# Side-chain replacements in a minibinder against a YgjP-like metallopeptidase

The site on this YgjP-like metallopeptidase domain-containing protein posed a mixed chemical problem. A nonpolar helical patch lay beside loops with exposed backbone groups, amid several positively charged side chains. A binder had to cover the former without stranding the polar groups.

Target sequence: MLRLITREEFIQEIKKWSEELNVEPSTIQMREMKRKVASCSSKGRITFDKSILKMSKKERDEIIVHELLHLRYPSHGKMFKAVLNSYINK

Starting 88-residue minibinder: NNEGESDEEAELRYRDLLEIDKELDRLFSLAERIKNGEGDPIESLREMIDVIKLVADLYERLGIDAAVHATVPLRIVGSMIEKRLAQQ

Computed backbone of the complex, before any changes:
Amino acid sequence: MLRLITREEFIQEIKKWSEELNVEPSTIQMREMKRKVASCSSKGRITFDKSILKMSKKERDEIIVHELLHLRYPSHGKMFKAVLNSYINK
Amino acid sequence: NNEGESDEEAELRYRDLLEIDKELDRLFSLAERIKNGEGDPIESLREMIDVIKLVADLYERLGIDAAVHATVPLRIVGSMIEKRLAQQ
């Protein structure tokens, strides 16, 4: 579907995933980013590149879950990847 | 969850999360060895017990219920070991 979602719709998607993952980011920002489509700070601030609003739902879900999991698993180790896969490939 | 937390407190909490992350990766690697028939499975299980105790202590220090945050990792590890048992 080629519909651009709104920022408000995206925030709702994040809230639904946050409930499923039992996590809560401290803040959510949307900015124009150069090297990444998202990041998660040590204090729980998650920043998303504005281009995410143009992505498919599958792509958005993967990025959202990836960043939210960093609230519990800061690195990209084997367990992080296994946990991410368990949510994305149900 | 992080309301009222100073910058110093946030940094200490993040360091503890990084330590938990390393221990969970070790737990995964030990389960992977068991699943693949690599090494002595009893020795791997003994090492896993030490990792589990350390992870529980780390979560207790953070004030987080370890059962909530360990549920998915433990299910993953258990499934890997169960696959080894099904092959015997």
């Amino acid at each position: 579907m080629l519909r651009l979602i709104t920022r408000e719709e995206f925030i709702q998607e994040i809230k639904k995933w946050s409930e499923e993952l039992n996590v809560e980011p401290s803040t959510i920002q949307m900015r124009e980013m150069k090297r990444k489509v998202a990041s998660c700070s040590s204090k729980g601030r998650i920043t998303f590149d504005k281009s995410i609003l143009k992505m498919s739902k599958k792509e958005r879900d993967e990025i959202i879950v990836h960043e939210l999991l960093h609230l519990r698993y800061p690195s990209h180790g084997k367990m992080f990847k296994a946990v991410l896969n368990s949510y994305i490939n149900k | 969850n992080n309301e009222g937390e100073s910058d110093e407190e946030a940094e200490l909490r993040y360091r503890d999360l990084l330590e938990i992350d390393k221990e969970l990766d070790r737990l995964f690697s030990l389960a992977e060895r068991i699943k693949n028939g690599e090494g002595d499975p009893i020795e791997s299980l003994r090492e896993m017990i030490d990792v589990i105790k350390l992870v529980a202590d780390l979560y207790e220090r953070l004030g987080i219920d370890a059962a909530v945050h360990a549920t998915v990792p433990l299910r993953i590890v258990g499934s890997m070991i169960e696959k080894r048992l099904a092959q015997q």

All structures were predicted and every binding outcome was inferred from them, with nothing measured.

## 1. Asp7Glu, Asp21Leu, Ile76Ser

In the binder's first helix, Asp7 formed a salt bridge with target Lys43, and Asp21 hydrogen-bonded to target Ser75. In its third helix, Ile76 covered target Ala82 and Val83. The mutant's predicted binding was greatly diminished. No reliable complex emerged, possibly because leucine could not keep the hydrogen bonds and serine offered little nonpolar surface.

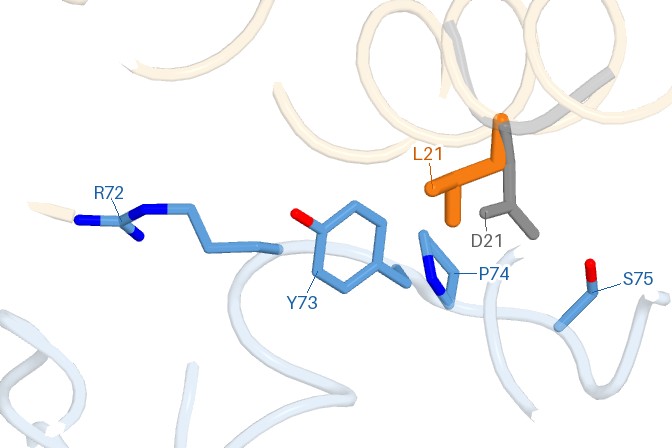
Asp21Leu overlaid on the earlier pose near target Arg72 to Ser75, with the old side chain gray, the new orange and target residues blue. Each close-up shows one of several predicted models, with close polar atoms joined by dashes; the description keeps to bonds found in a majority of the models.

## 2. Asn1Glu, Asp7Asn, Ile76Gln

Binder Asn1 grazed target Glu24, Asp7 paired with target Lys43, and Ile76 met target Ala82 and Val83. With these replacements, binding was expected to be far poorer. The binder could not be placed reliably, perhaps reflecting a lost charge pair or an amide facing nonpolar surface.

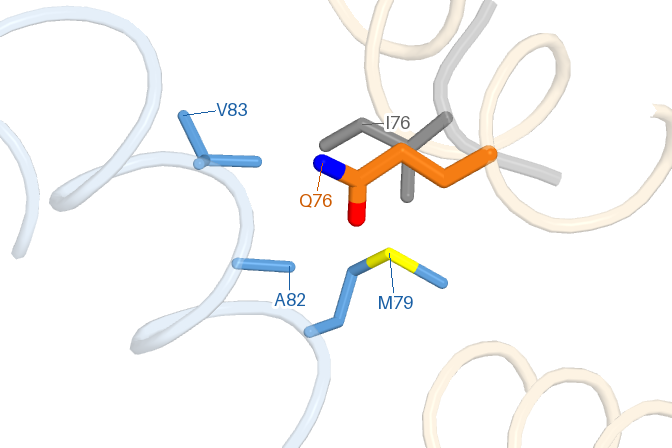
Ile76Gln with target Met79, Ala82 and Val83.

## 3. Asn2Asp, Asp21Asn, Ile42Glu

Binder Asn2 brushed target Lys43, Asp21 lay against target Tyr73 to Ser75, and Ile42, in the second helix, had no lasting contact. For predicted binding, this step was inconsequential, and the starting design stayed. Asn21 kept the packing and the bond to the target's Ser75 backbone, suggesting that charge was dispensable there.

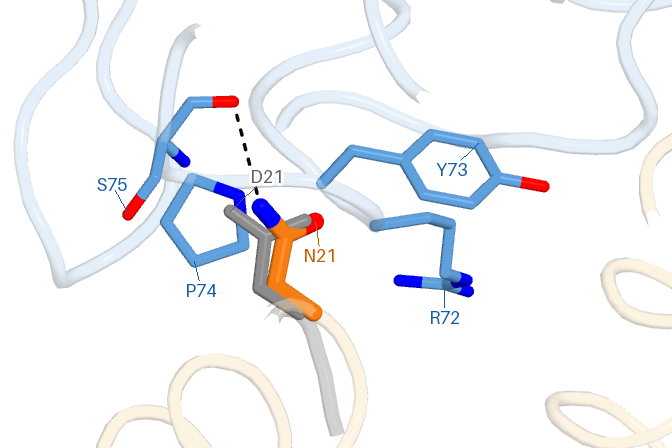
Asp21Asn with target Arg72 to Ser75.

## 4. Tyr14Val, Glu32Ala, Val77Phe

Binder Tyr14 rested on target Ser42 and Pro74, Glu32 paired with target Lys78, and Val77 skimmed target Met79. The variant was predicted to bind far less avidly than the starting design. Without a dependable structure, lost aromatic packing, a missing salt bridge and crowding all remained possible causes.

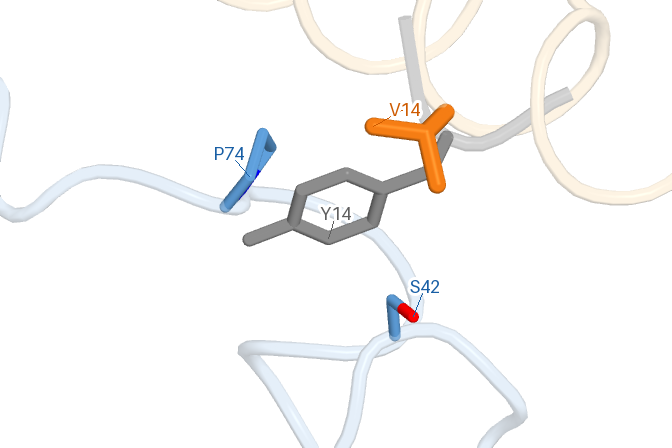
Tyr14Val with target Ser42 and Pro74.

## 5. Asn2Met, His69Gln, Val72Lys

Binder Asn2 grazed target Lys43. In the third helix, His69 hydrogen-bonded to target Arg72 and, through its backbone, Tyr73, while Val72 touched target Val83. The mutant's predicted binding was enhanced, and it became the best design so far.

Gln69 lost the bond to target Tyr73 but held Arg72 and reached the Asn22 backbone. Lys72 stretched across target Val83, Ser86 and Tyr87, while Met2 remained marginal. Binder Ile64 and Val68 also gained contact with target Arg72 and Asn22, respectively. The wider footprint probably helped, though no single replacement could be credited.

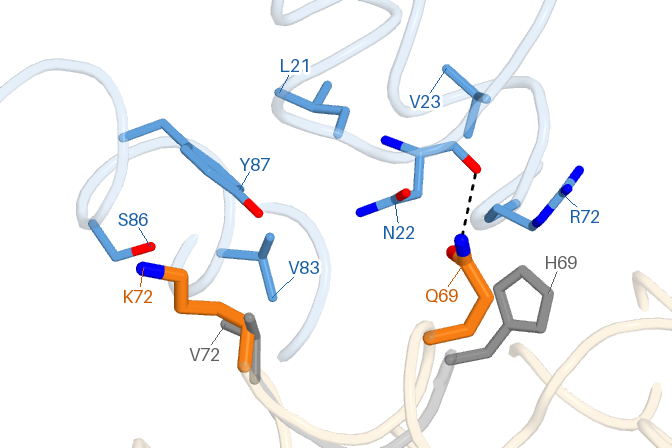
His69Gln and Val72Lys with target Asn22, Arg72, Val83, Ser86 and Tyr87.

## 6. Asp7Tyr, Phe28Trp, Glu32Trp

Binder Asp7 and Glu32 paired with target Lys43 and Lys78, and Phe28 covered target Lys78, Met79 and Ala82. Once these replacements were made, modelled binding was much poorer. The complex was uncertain, plausibly because bulky rings had displaced the lysines' acidic partners.

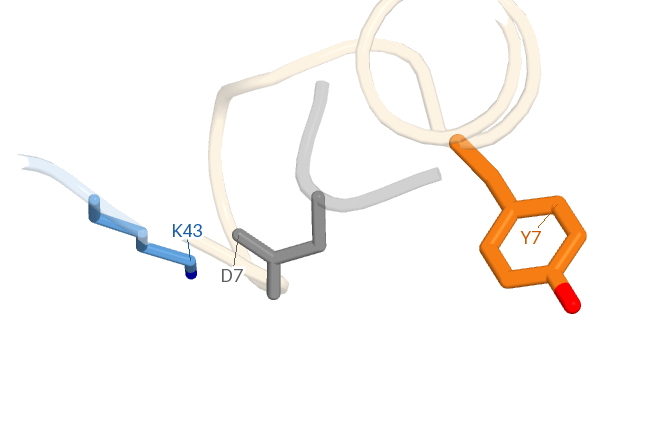
Asp7Tyr overlaid on the earlier pose beside target Lys43.

## 7. Glu32Trp, Lys72Tyr, Pro73Ala

Binder Glu32 paired with target Lys78, Lys72 spanned target Val83, Ser86 and Tyr87, and Pro73 touched target Met79. For predicted binding, the step was very harmful. Tyr72 hydrogen-bonded to target Tyr87, but Trp32 found no stable partner and Ala73 scarcely reached target Met79. Binder Asp25 also lost its bond to that methionine's backbone, suggesting that the first helix had loosened.

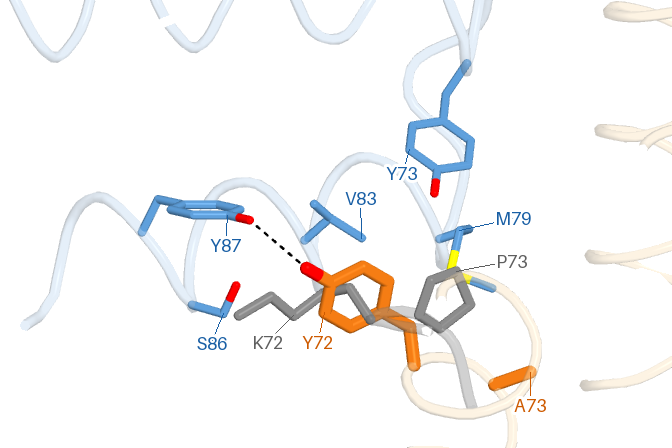
Lys72Tyr and Pro73Ala with target Met79, Val83 and Tyr87.

## 8. Asp7Glu, Asp25Asn, Lys72Val

Binder Asp7 paired with target Lys43, Asp25 bonded to the backbone of target Lys78 and Met79, and Lys72 lay over target Val83, Ser86 and Tyr87. The variant was predicted to bind more avidly than the best design so far and was carried forward.

Glu7 and Asn25 preserved their predecessors' interactions, Val72 retained target Val83 and Tyr87, and binder Leu17 gained target Arg72. These modest differences did not clearly explain the gain. The return to valine did suggest that the lysine from step 5 was not essential.

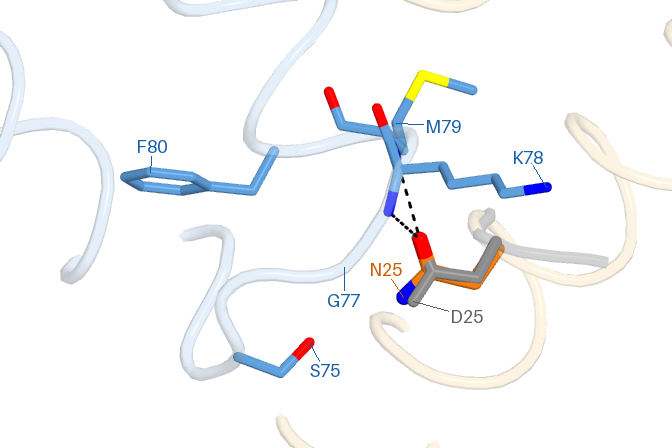
Asp25Asn with target Gly77, Lys78 and Met79.

## 9. Leu18Phe, Leu24Ala, Pro73Leu

Binder Leu18 touched target Pro74, while Leu24 and Pro73 both met target Tyr73 and Met79. The mutant's computed binding was sharply diminished. Phe18 only grazed target Pro74 and Ala24 lost target Tyr73, although Leu73 kept its partners. The altered side-chain volumes probably spoiled a close fit.

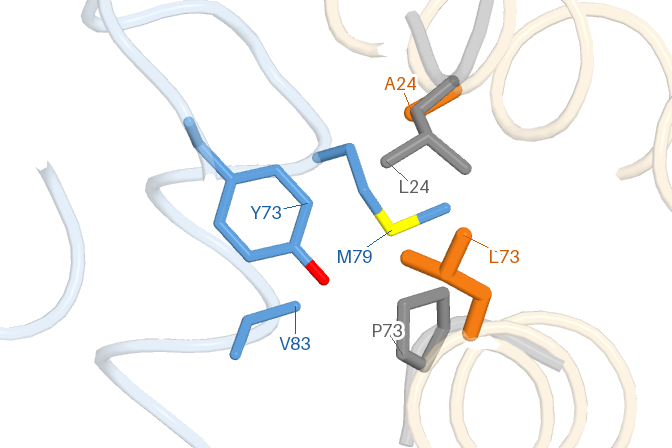
Pro73Leu and Leu24Ala with target Tyr73, Met79 and Val83.

## 10. Val72Ile, Pro73Ile, Ile76Phe

Binder Val72, Pro73 and Ile76 together covered target Tyr73, Met79, Ala82, Val83 and Tyr87. With all three enlarged, binding was expected to be far poorer. Phe76 reached target Ser86, but Ile72 made only glancing contacts and Ile73 lost target Tyr73. The added bulk may have propped the surfaces apart.

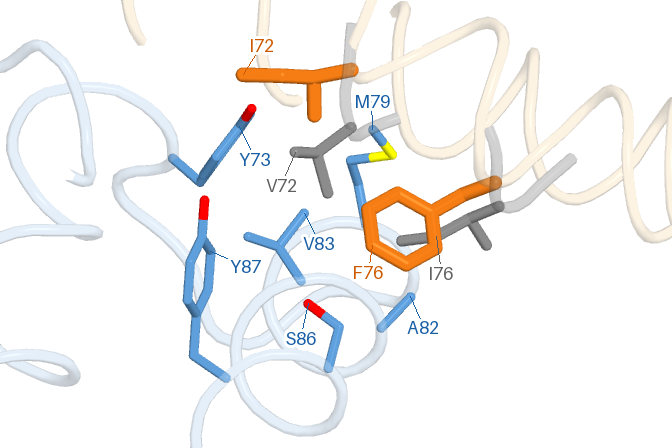
Ile76Phe and Val72Ile with target Ala82, Val83, Ser86 and Tyr87.

## 11. Asp21Glu, Phe28Leu, Val72Leu

Binder Asp21 bonded to target Ser75, Phe28 covered target Lys78, Met79 and Ala82, and Val72 met target Val83 and Tyr87. The step was harmful to predicted binding. Glu21 added a bond to the target's Ser75 backbone and Leu72 reached target Ser86, but Leu28 lost target Ala82, and binder Arg13 approached target Arg72. Lost packing and charge repulsion may have outweighed the gains.

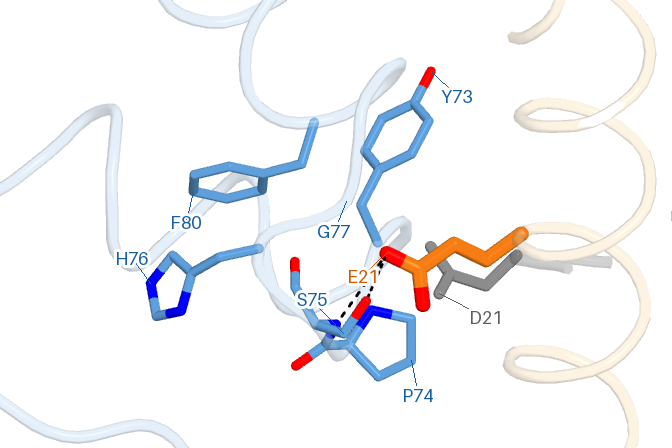
Asp21Glu with target Tyr73, Pro74 and Ser75.

## 12. Glu7Ala, Asp21Ser, Phe28Ile

Binder Glu7 paired with target Lys43, Asp21 held target Ser75, and Phe28 lay on target Lys78, Met79 and Ala82. The variant was predicted to bind much less avidly than the best design so far. No trustworthy arrangement emerged, perhaps because the smaller side chains weakened several anchors along the first helix.

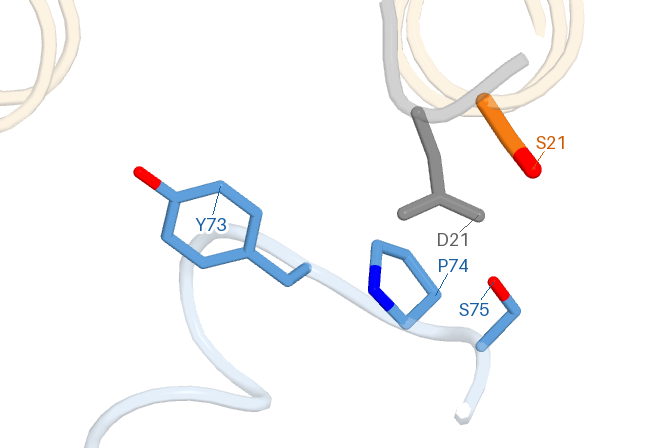
Asp21Ser overlaid on the earlier pose near target Tyr73, Pro74 and Ser75.

## 13. Glu7Lys, Tyr14Arg, Ile76Phe

Binder Glu7 bridged to target Lys43, Tyr14 touched target Ser42 and Pro74, and Ile76 covered target Ala82 and Val83. The mutant's modelled binding was greatly diminished. Lys7 disengaged, Arg14 lost target Pro74, and Phe76 lost target Val83. Added positive charge probably suited this basic surface poorly.

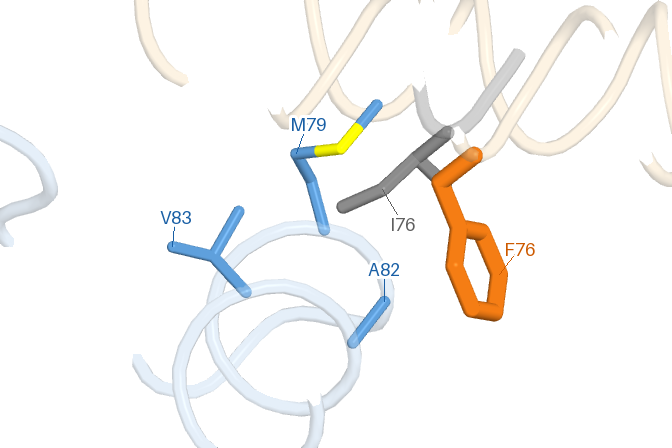
Ile76Phe with target Met79, Ala82 and Val83.

## 14. Ala10Pro, Ile64Val, Val68Glu

Binder Ala10, loop residue Ile64 and Val68 touched target Lys43, Arg72 and Asn22, respectively. With these replacements, predicted binding was poorer. Glu68 hydrogen-bonded to target Asn22, but Val64 fell short of target Arg72. That loss may have contributed, as may helix strain from Pro10, which kept its contact.

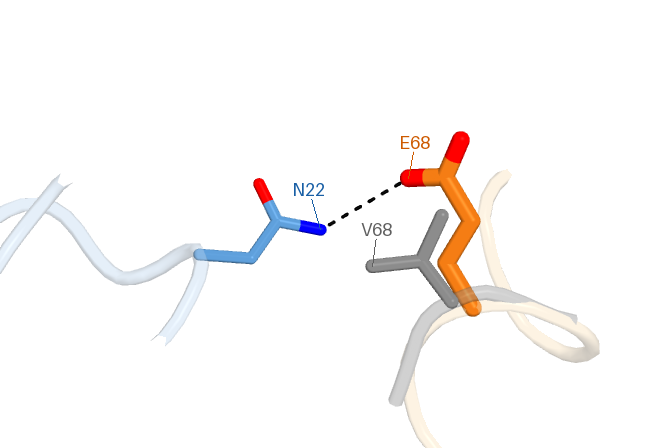
Val68Glu with target Asn22.

## 15. Glu7Leu, Glu32Phe, Gln69Arg

Binder Glu7 and Glu32 paired with target Lys43 and Lys78, while Gln69 linked target Asn22 and Arg72. For computed binding, the step was severely harmful. Placement was uncertain, plausibly because the salt bridges were gone and the new arginine would have faced target Arg72.

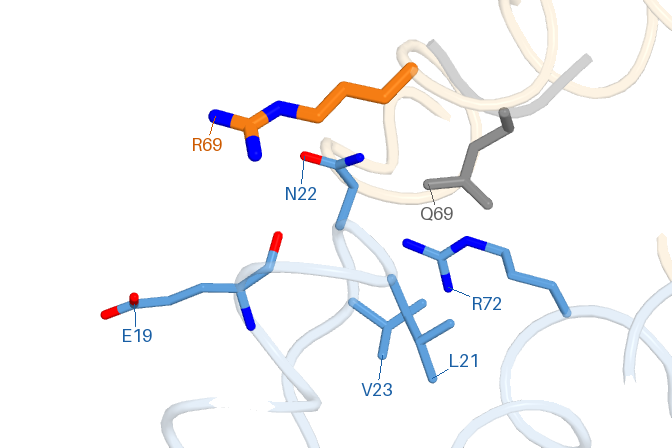
Gln69Arg overlaid on the earlier pose near target Asn22 and Arg72.

## 16. Ala10Tyr, Leu17Lys, Leu18Tyr

Binder Ala10 touched target Lys43, Leu17 met target Arg72 and Pro74, and Leu18 shared that proline. The variant was expected to bind far less avidly than the best design so far. Both tyrosines kept their contacts, and Lys17 bonded to the target's Leu71 backbone but left Pro74. Binder Ile64 also lost target Arg72. Thinner packing and a positive charge beside that arginine were plausible causes.

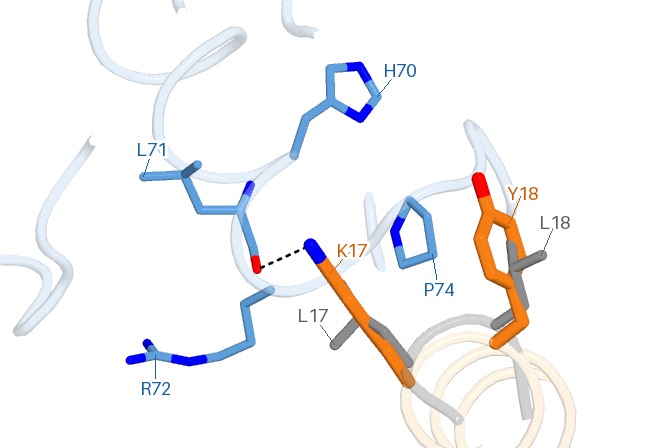
Leu17Lys and Leu18Tyr with target Leu71, Arg72 and Pro74.

## What the predictions favored

The best design overall came from step 8. It carried Asn2Met, Asp7Glu, Asp25Asn and His69Gln, had a confidently modelled interface, and was predicted to bind far better than the start.

Final sequence: NMEGESEEEAELRYRDLLEIDKELNRLFSLAERIKNGEGDPIESLREMIDVIKLVADLYERLGIDAAVQATVPLRIVGSMIEKRLAQQ

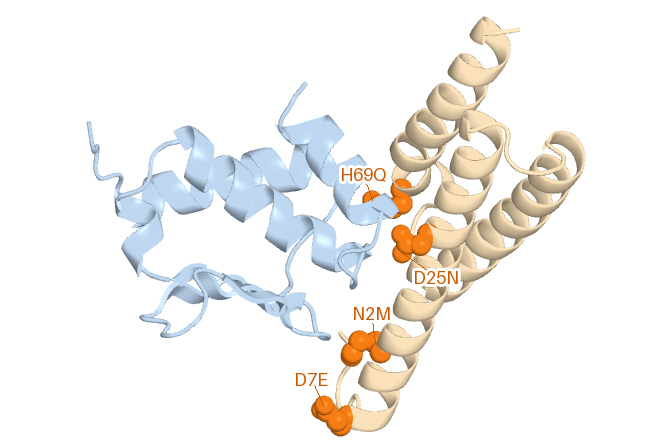
The final complex, with the target pale blue, the binder pale orange and side chains that differ from the start as orange spheres.

Because replacements came in groups, preferences at single positions remained inferences. The predictions favored acids at binder positions 7 and 32, facing target Lys43 and Lys78. They also favored hydrogen-bonding side chains: aspartate or asparagine at 21 for target Ser75, asparagine at 25 for the backbone of target Lys78 and Met79, and glutamine at 69 for target Asn22 and Arg72.

For packing, they favored binder Tyr14, Leu17 and Leu18 around target Pro74, Leu24 and Phe28 over target Met79, and Ile64 against target Arg72. Compact, nonpolar Val72, Pro73 and Ile76 suited the face toward the target helix, although position 72 also accepted lysine. They disfavored combinations that removed the salt bridges, added positive charge near target Lys43 or Arg72, shrank binder Leu24 or Phe28, replaced Pro73, or made position 76 polar or aromatic.